The target is an SCP2 domain-containing protein from Chloroflexota.

Target sequence, possibly a single domain of the protein: MAVFKDSQQFYDTVGELMQRAKTDPAIGPKIAKSGVIIQFKYTDPEAMTTVNAKAKPTQPGAFVDVVNGPTDLKPDIQMTMQADVAHQFWQGKLNLVEALAKKKIILKGNQLKVLGLLPAVEPLYKKYPELLKEKGMENLISN

Starting nanobody (VHH), numbered sequentially along the chain: QVQLQESGGGLVQPGGSLRLSCAASGTTFSGHLTGWYRQAPGKERELVASILSPDDIGYAESVEGRFTISRDNVKNTLYLQMNSLKPEDTAMYYCRDLTSESWGQGTQVTVSS

Predicted structure:
């Protein structure tokens, strides 16, 4: 059974996590130093999130821009996965290296940039379940 | 159980080439994310090249265009061809199977005139 009802629920959860990271001083500056555009393409449901660390951010207080939904931005790195895989990842229940090896995540572009960002996004593993609880979706936390 | 054994390091002049090899036992590289790290004295160990498949290869900016990672899944061996070597490439080079979280013991590369 798919975790998410529709794309809007995905954006309200995983997508919102990314929006929060862009202004988080413990996370955002480290993502900004990557200097790349990373695009996440999701299926089941269909969704897309694009993190732009290449250009100067356009909002006050943001360290990077985050776009949920379609965009004209051309990514340096594209990652494709089922939405359920992203759900497992942000709970800290899925290792990126394992996901790449098992083709649960398909990565196009420079793998080293993504692997190098893992320590920077580690605080999100705790923040994602907290976000789910805030939204009354703690029933999704188990898996 | 898992053993990764590097070879091919040595002393080379700037502009020279070396080819590193890493033979694995107790694991198989096929389907794994594998790579080469290096550590210069007083520096943190850094990933310089990784390979999951012939179509899924990544390089650090400092070595792109000069280093080539490859893997022979029949021989269960990972390679790093290092061309146009510079003094800043001097380091201990380590093979890693990132999927099994295994490390080799390292092979020294020294680039000096």
């Amino acid at each position: 059974m798919a975790v998410f009802k529709d794309s809007q629920q995905f954006y309200d959860t995983v997508g919102e996590l990314m929006q929060r990271a862009k202004t988080d001083p413990a996370i955002g500056p480290k993502i900004a130093k990557s200097g790349v555009i990373i695009q996440f393409k999701y299926t089941d449901p269909e969704a897309m999130t694009t993190v732009n660390a290449k250009a100067k951010p356009t909002q006050p207080g943001a360290f990077v821009d985050v776009v949920n939904g379609p965009t004209d931005l051309k990514p340096d790195i594209q990652m494709t996965m089922q939405a359920d895989v992203a759900h497992q990842f942000w709970q800290g229940k899925l290792n990126l290296v394992e996901a790449l090896a098992k083709k649960k995540i398909i990565l196009k572009g420079n793998q080293l940039k993504v692997l190098g960002l893992l320590p920077a996004v580690e605080p999100l593993y705790k923040k994602y379940p907290e976000l789910l609880k805030e939204k009354g979706m703690e029933n999704l936390i188990s898996n | 159980q898992v053993q990764l054994q590097e070879s091919g390091g040595g002393l080379v002049q700037p502009g020279g080439s070396l080819r590193l090899s890493c033979a694995a036992s107790g694991t198989t590289f096929s389907g794994h994310l594998t790579g080469w790290y290096r550590q210069a004295p007083g520096k943190e160990r850094e990933l310089v090249a990784s390979i999951l498949s012939p179509d899924d290869i990544g390089y650090a900016e400092s070595v792109e265009g000069r280093f080539t990672i490859s893997r022979d899944n029949v021989k269960n061996t990972l390679y790093l061809q290092m061309n146009s070597l510079k003094p800043e490439d001097t380091a201990m080079y380590y093979c890693r199977d990132l999927t099994s979280e295994s490390w080799g013991q390292g092979t020294q590369v020294t680039v000096s005139s």

All structures and effects described here are computed predictions for the binding interface, not measurements.

## Trial 1: D56N

The CDR2 replacement D56N is predicted to boost binding. The binder's D56 uses its backbone to hydrogen bond with target Q111, while N56 instead bonds to the backbone of L107, in a strand of the target. Asparagine is about the size of aspartate, but it is neutral and its amide can donate a hydrogen bond. That probably makes it a better partner for a backbone carbonyl. The D56N design becomes the parent sequence, the best so far and the basis for further replacements.

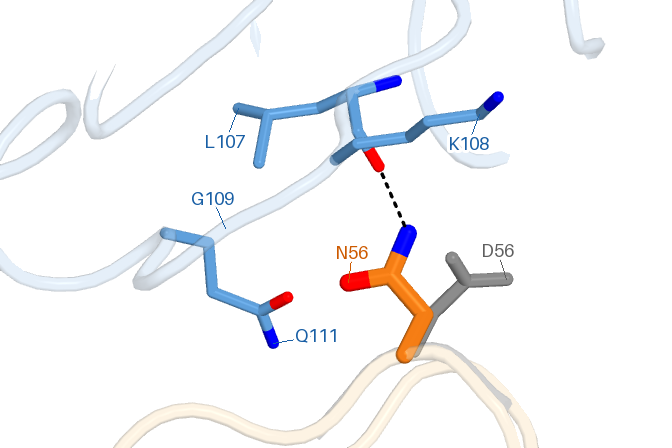
D56N near target L107, K108, G109 and Q111, with the old side chain in gray, the new one in orange and target residues in blue. The close-ups each come from a single predicted structure, whose polar contacts are dashed; the text counts only contacts that most of the models share.

## Trial 2: S53E and I57T

With S53E and I57T together in CDR2, predicted affinity rises. The binder's S53 has no consistent contact with the target, whereas the longer, negatively charged E53 forms a salt bridge with K103 in a target loop. T57, like the isoleucine before it, only grazes target G109 and Q111, though it now brushes N110 too. Elsewhere, the binder's N56 gains a hydrogen bond to Q111, and its T99 settles against target A101.

The salt bridge is a plausible contributor, but this trial cannot divide the credit between the replacements. Both are carried forward.

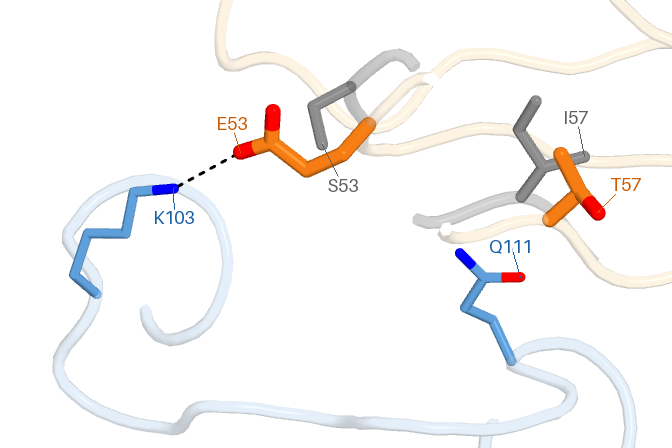
S53E and I57T, shown with target K103 and Q111.

## Trial 3: T99L

T99L, in CDR3, gives a much better predicted binder. The binder's T99 rests against target A101 alone, while L99 extends across V97, E98 and A101 on a target helix. The neighboring binder residue L98 also regains the packing against V97 that it has in the starting design.

Leucine is longer than threonine and has no hydroxyl to satisfy, so it probably buries this largely nonpolar patch more effectively. The gain comes despite the loss of a salt bridge between framework E61 and target K113. T99L joins the parent sequence.

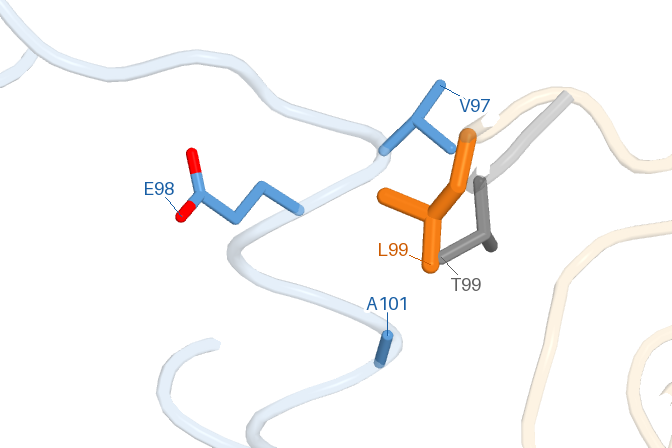
T99L beside target V97, E98 and A101.

## Trial 4: N56T and L98Y

Combining N56T in CDR2 with L98Y in CDR3 is expected to hurt binding severely. In the parent sequence, N56 hydrogen bonds to the backbone of target L107 and engages Q111 through both its side chain and its backbone, while L98 packs against target V97. The variant cannot be placed on the target with confidence, so its contacts are unknown.

Threonine may be too short to stand in for the amide, and tyrosine may be too large for leucine's place. Either could be responsible, and neither is kept.

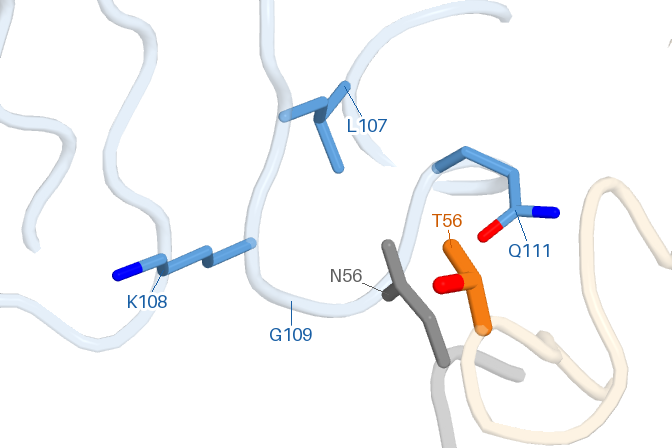
N56T, shown with target L107, K108, G109 and Q111.

## Trial 5: N56Y and L98Y

Predicted affinity falls sharply when the binder takes both N56Y and L98Y. Again no reliable bound arrangement emerges, leaving nothing to compare with N56's hydrogen bonds or L98's packing on target V97. This variant shares L98Y with the previous one, but both also remove N56, so the loss cannot be assigned to position 98. The parent sequence stays as it is.

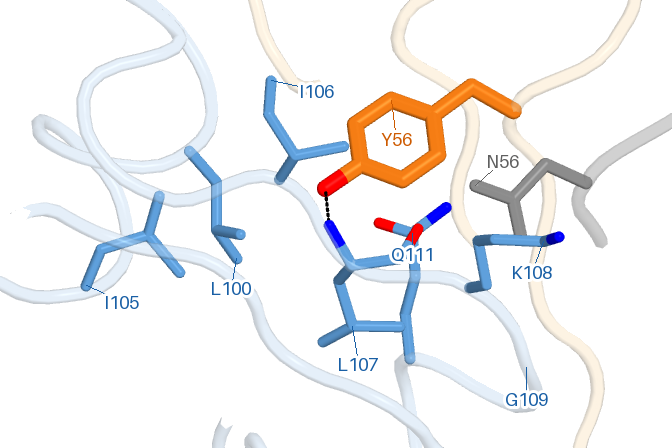
N56Y among target L100, L107, K108, G109 and Q111.

## Trial 6: N56Y

N56Y on its own yields a far poorer predicted binder. Even with the binder's L98 intact, the way the nanobody docks is uncertain. A large aromatic ring probably cannot reproduce the compact amide's bonds to target L107 and Q111. This replacement is enough for a loss like that in trial 5, so the effect of L98Y remains unknown. N56 is retained.

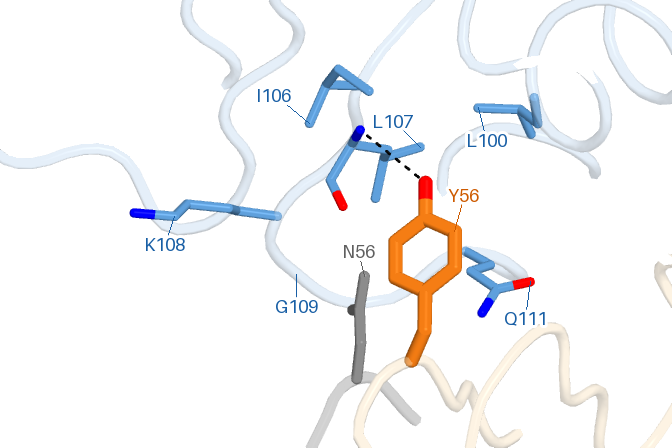
N56Y alone, shown with target L100, L107, K108, G109 and Q111.

## Trial 7: S100T

The CDR3 replacement S100T leaves predicted binding about the same. Neither serine nor threonine at this binder position makes a lasting contact with the target, so the added methyl group apparently has nothing to help or hinder. The parent sequence keeps S100.

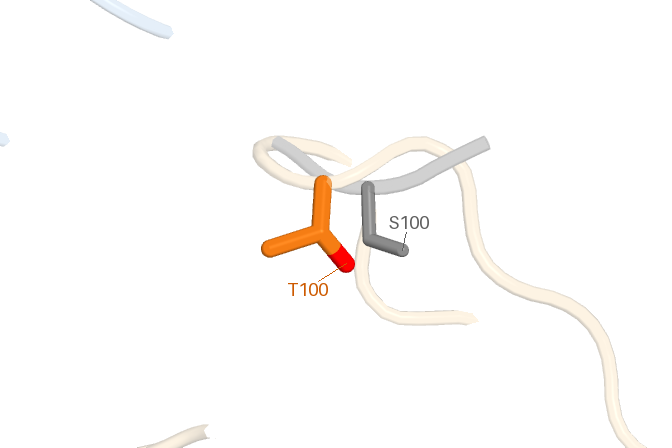
S100T, with no target residue close enough to be drawn.

## Trial 8: L99F

L99F is predicted to diminish binding. The binder's F99 still lies against target E98 and A101, but it lacks leucine's contact with V97. Both side chains are hydrophobic, which suggests that shape matters here: a flat, rigid ring seems to follow the helix surface less well than leucine's branched tip. The replacement is dropped.

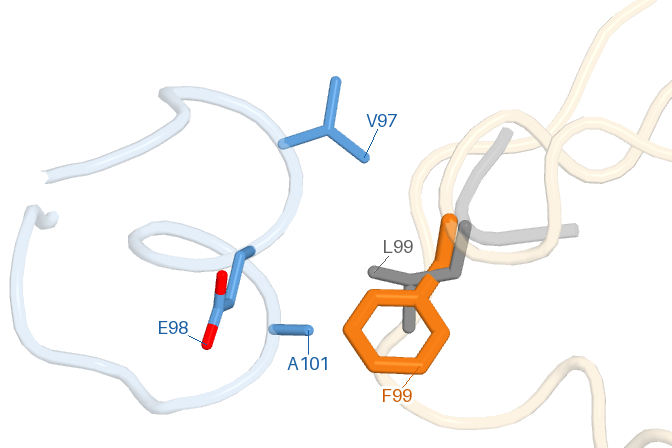
L99F next to target V97, E98 and A101.

## Trial 9: L99Q

With L99Q in CDR3, predicted affinity falls. Glutamine keeps the packing against target A101 but loses V97 and E98. It is long enough to reach the helix, yet its polar end is probably a poor match for the surface that leucine covers. Threonine, phenylalanine and glutamine all miss V97, and all make poorer predicted binders than leucine, which stays.

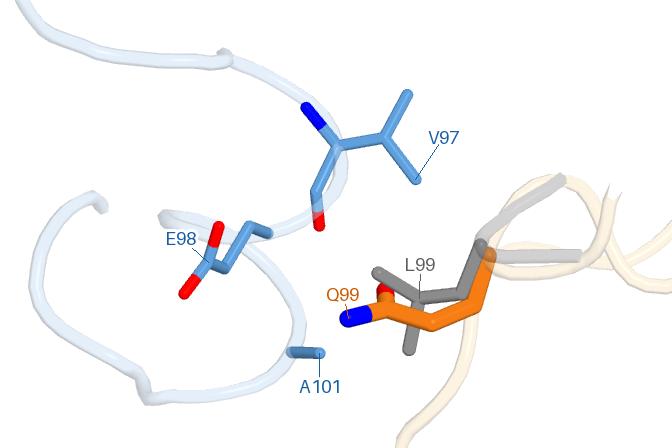
L99Q next to target V97, E98 and A101.

## Trial 10: L52I

L52I, in CDR2, makes little difference to predicted affinity. The binder's L52 has only glancing contact with target L107 and Q111, while I52 packs more firmly against Q111. The salt bridge from framework E61 to target K113 also returns. These additions bring no clear benefit, which fits trial 3 in suggesting that this salt bridge is dispensable. The parent sequence keeps L52.

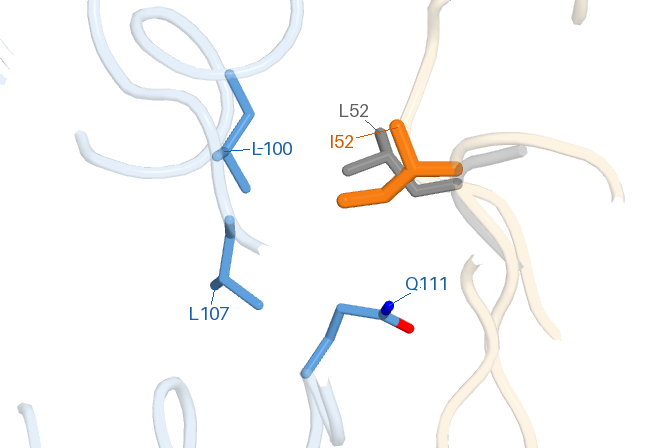
L52I, shown with target L100, L107 and Q111.

## Trial 11: I51Q and T57G

The CDR2 pair I51Q and T57G is expected to hurt binding substantially. Binder position 51 only skims target Q111 with either side chain, and G57 gives up threonine's light contacts with G109 and N110. The larger changes are nearby: N56 loses its side-chain hydrogen bond to Q111 and G58 loses its backbone bond to the same residue, although S50 gains one through its backbone.

Position 51 usually faces a nanobody's core, and glycine adds flexibility, so either replacement could disturb how CDR2 meets Q111. Neither is carried forward.

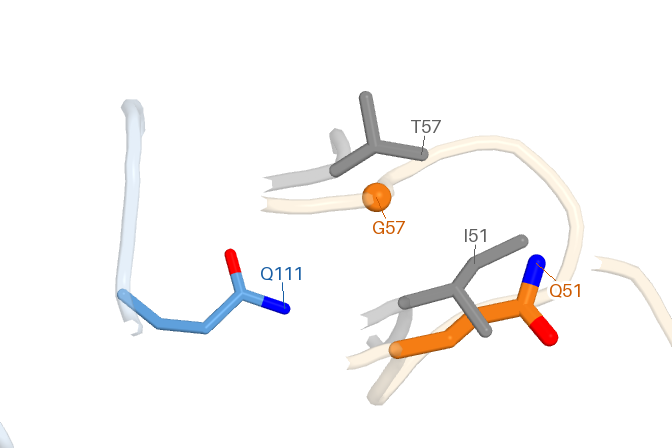
I51Q and T57G near target Q111.

## Trial 12: E53V

Predicted affinity drops steeply with E53V in CDR2. Valine cannot form the salt bridge that the binder's E53 makes with target K103, and the prediction no longer settles on a trustworthy complex. The missing charge may be only part of the reason, since the earlier designs with S53 dock without that bridge. A branched, nonpolar side chain may also suit the loop or the nearby lysine poorly. E53 stays.

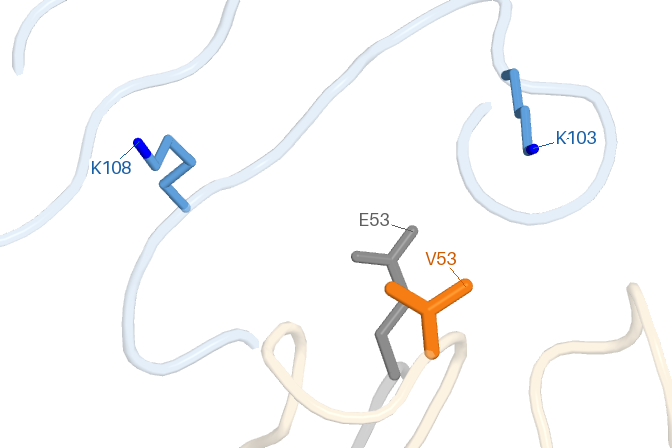
E53V, shown with target K103 and K108.

## Trial 13: N56G

N56G makes a much poorer predicted binder. G56 preserves the backbone hydrogen bond to target Q111, but the side-chain bonds to Q111 and the L107 backbone disappear. The binder's L33, in CDR1, also stops packing against Q111. Glycine adds no bulk that could clash, so the result suggests that the asparagine amide itself contributes, perhaps helped by a less flexible loop. The parent sequence is unchanged.

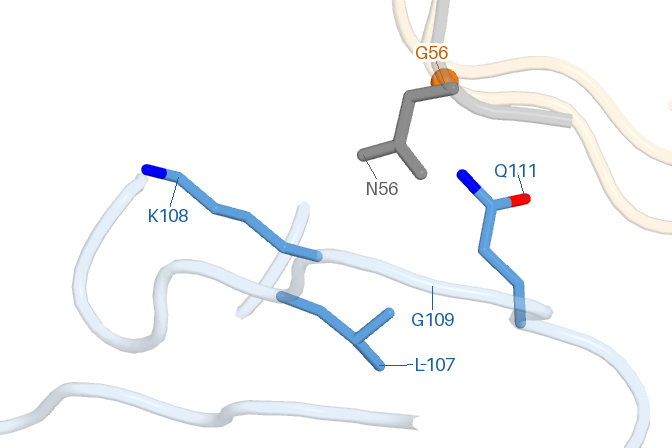
N56G near target L107, K108, G109 and Q111.

## Trial 14: S50T and T57I

Together, S50T and T57I in CDR2 are predicted to diminish binding greatly. The replaced binder residues keep their contacts: T50 hydrogen bonds to target Q111 as serine does, and I57 brushes G109, N110 and Q111 as threonine does. However, Q111 loses its bonds to the N56 side chain and the G58 backbone, as in trial 11.

An extra methyl at 50 or a larger nonpolar group at 57 may shift CDR2 out of alignment, but the two effects cannot be separated. Both replacements are discarded.

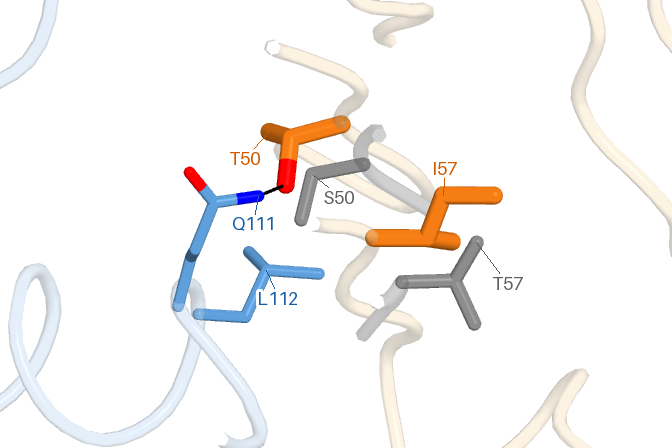
S50T and T57I, shown with target Q111 and L112.

## Trial 15: T34V and E101K

T34V in CDR1 with E101K in CDR3 is expected to hurt binding. Neither binder position touches the target consistently, before or after, so the contacts do not explain the result. Indirect effects on loop shape or overall charge are possible. Neither replacement is kept.

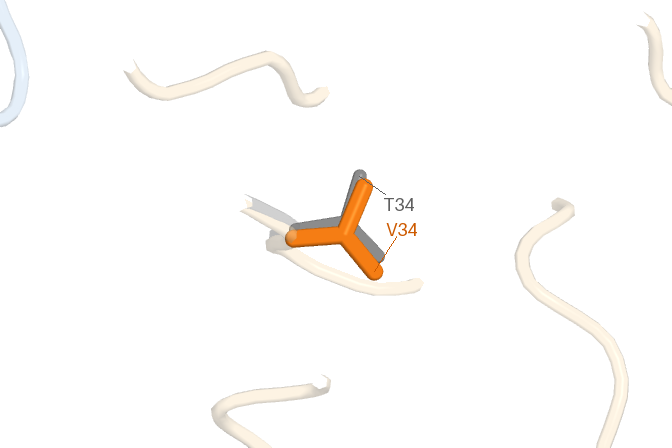
T34V, with no target residue near enough to be shown.

## Trial 16: N56G and T57A

When N56G is paired with T57A, predicted affinity falls. As in trial 13, the binder's G56 retains only its backbone bond to target Q111. A57 stays in light contact with G109 and Q111 but no longer reaches N110. The decline is milder than with N56G alone, for reasons the contacts do not reveal, and the missing amide remains a likely cause. The parent sequence stands.

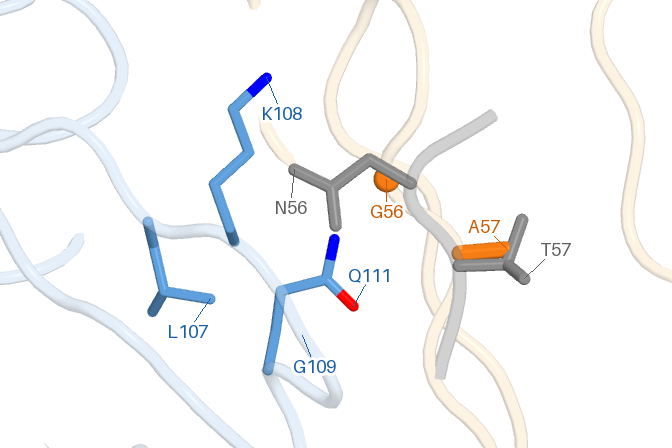
N56G and T57A beside target L107, K108, G109 and Q111.

## Trial 17: I51F

The CDR2 replacement I51F is predicted to diminish binding markedly. Phenylalanine, like isoleucine, makes only slight contact with target Q111. Yet the binder's L33 loses its packing against Q111, and G58 loses its backbone hydrogen bond there. Along with trial 11, this suggests that I51 supports the shape of CDR2, a role that a bulkier or more polar side chain may fill poorly. I51 is retained.

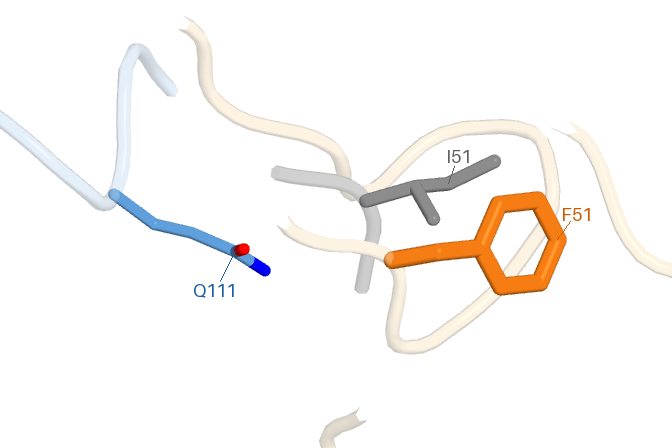
I51F near target Q111.

## Trial 18: T57I and L98I

T57I in CDR2 and L98I in CDR3 produce a far poorer predicted binder. In the parent sequence, T57 lies lightly against target G109, N110 and Q111, and L98 packs against V97. The variant has no dependable placement, so its contacts cannot be read. Isoleucine branches closer to the backbone than leucine and might fit differently at 98. T57I also appears in trial 14, but neither replacement is tested alone, and neither is kept.

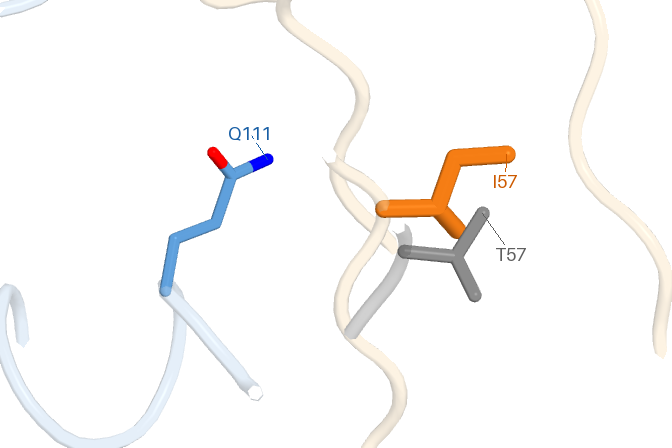
T57I, shown with target Q111.

## The final design

The best design overall comes from trial 3 and carries S53E, D56N, I57T and T99L. It is a far better predicted binder than the starting nanobody, and its interface is modelled with confidence.

Final sequence: QVQLQESGGGLVQPGGSLRLSCAASGTTFSGHLTGWYRQAPGKERELVASILEPDNTGYAESVEGRFTISRDNVKNTLYLQMNSLKPEDTAMYYCRDLLSESWGQGTQVTVSS

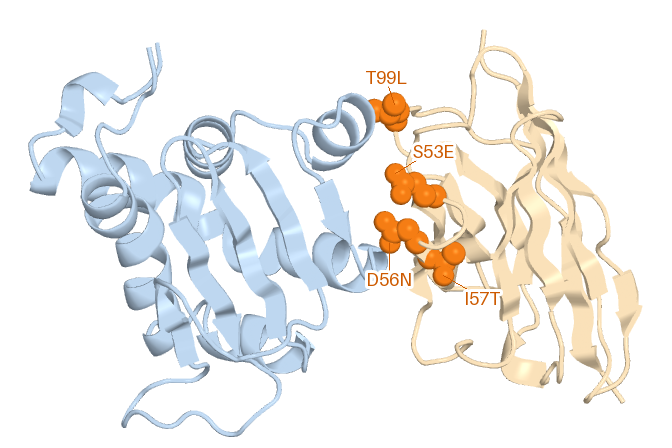
The whole final complex, with the target in pale blue, the binder in pale orange and the side chains that differ from the start as orange spheres.

## What the predictions favor

The predictions favor a precise polar fit around target Q111. Binder position 56 does best as asparagine, bonding to both Q111 and the L107 backbone, while aspartate, glycine and tyrosine fare worse. The binder's S50 hydroxyl and G58 backbone also bond to Q111, and the Y59 backbone bonds to target N110. At binder position 53, glutamate supplies a negative charge for target K103, and valine is best avoided.

The target's helices call for well-fitted aliphatic side chains. Leucine at binder position 99 covers V97, E98 and A101, and is preferred to shorter, polar or aromatic alternatives. The binder's L33 and L98 also pack against V97, and framework L47 rests on target L112.

Finally, the predictions favor preserving the residues that appear to position CDR2. Aromatic bulk at binder position 51 is costly, and keeping S50, I51 and T57 is the cautious choice, though most evidence for that comes from paired replacements. Conservative changes at binder positions 52 and 100 are tolerated but bring no clear predicted gain.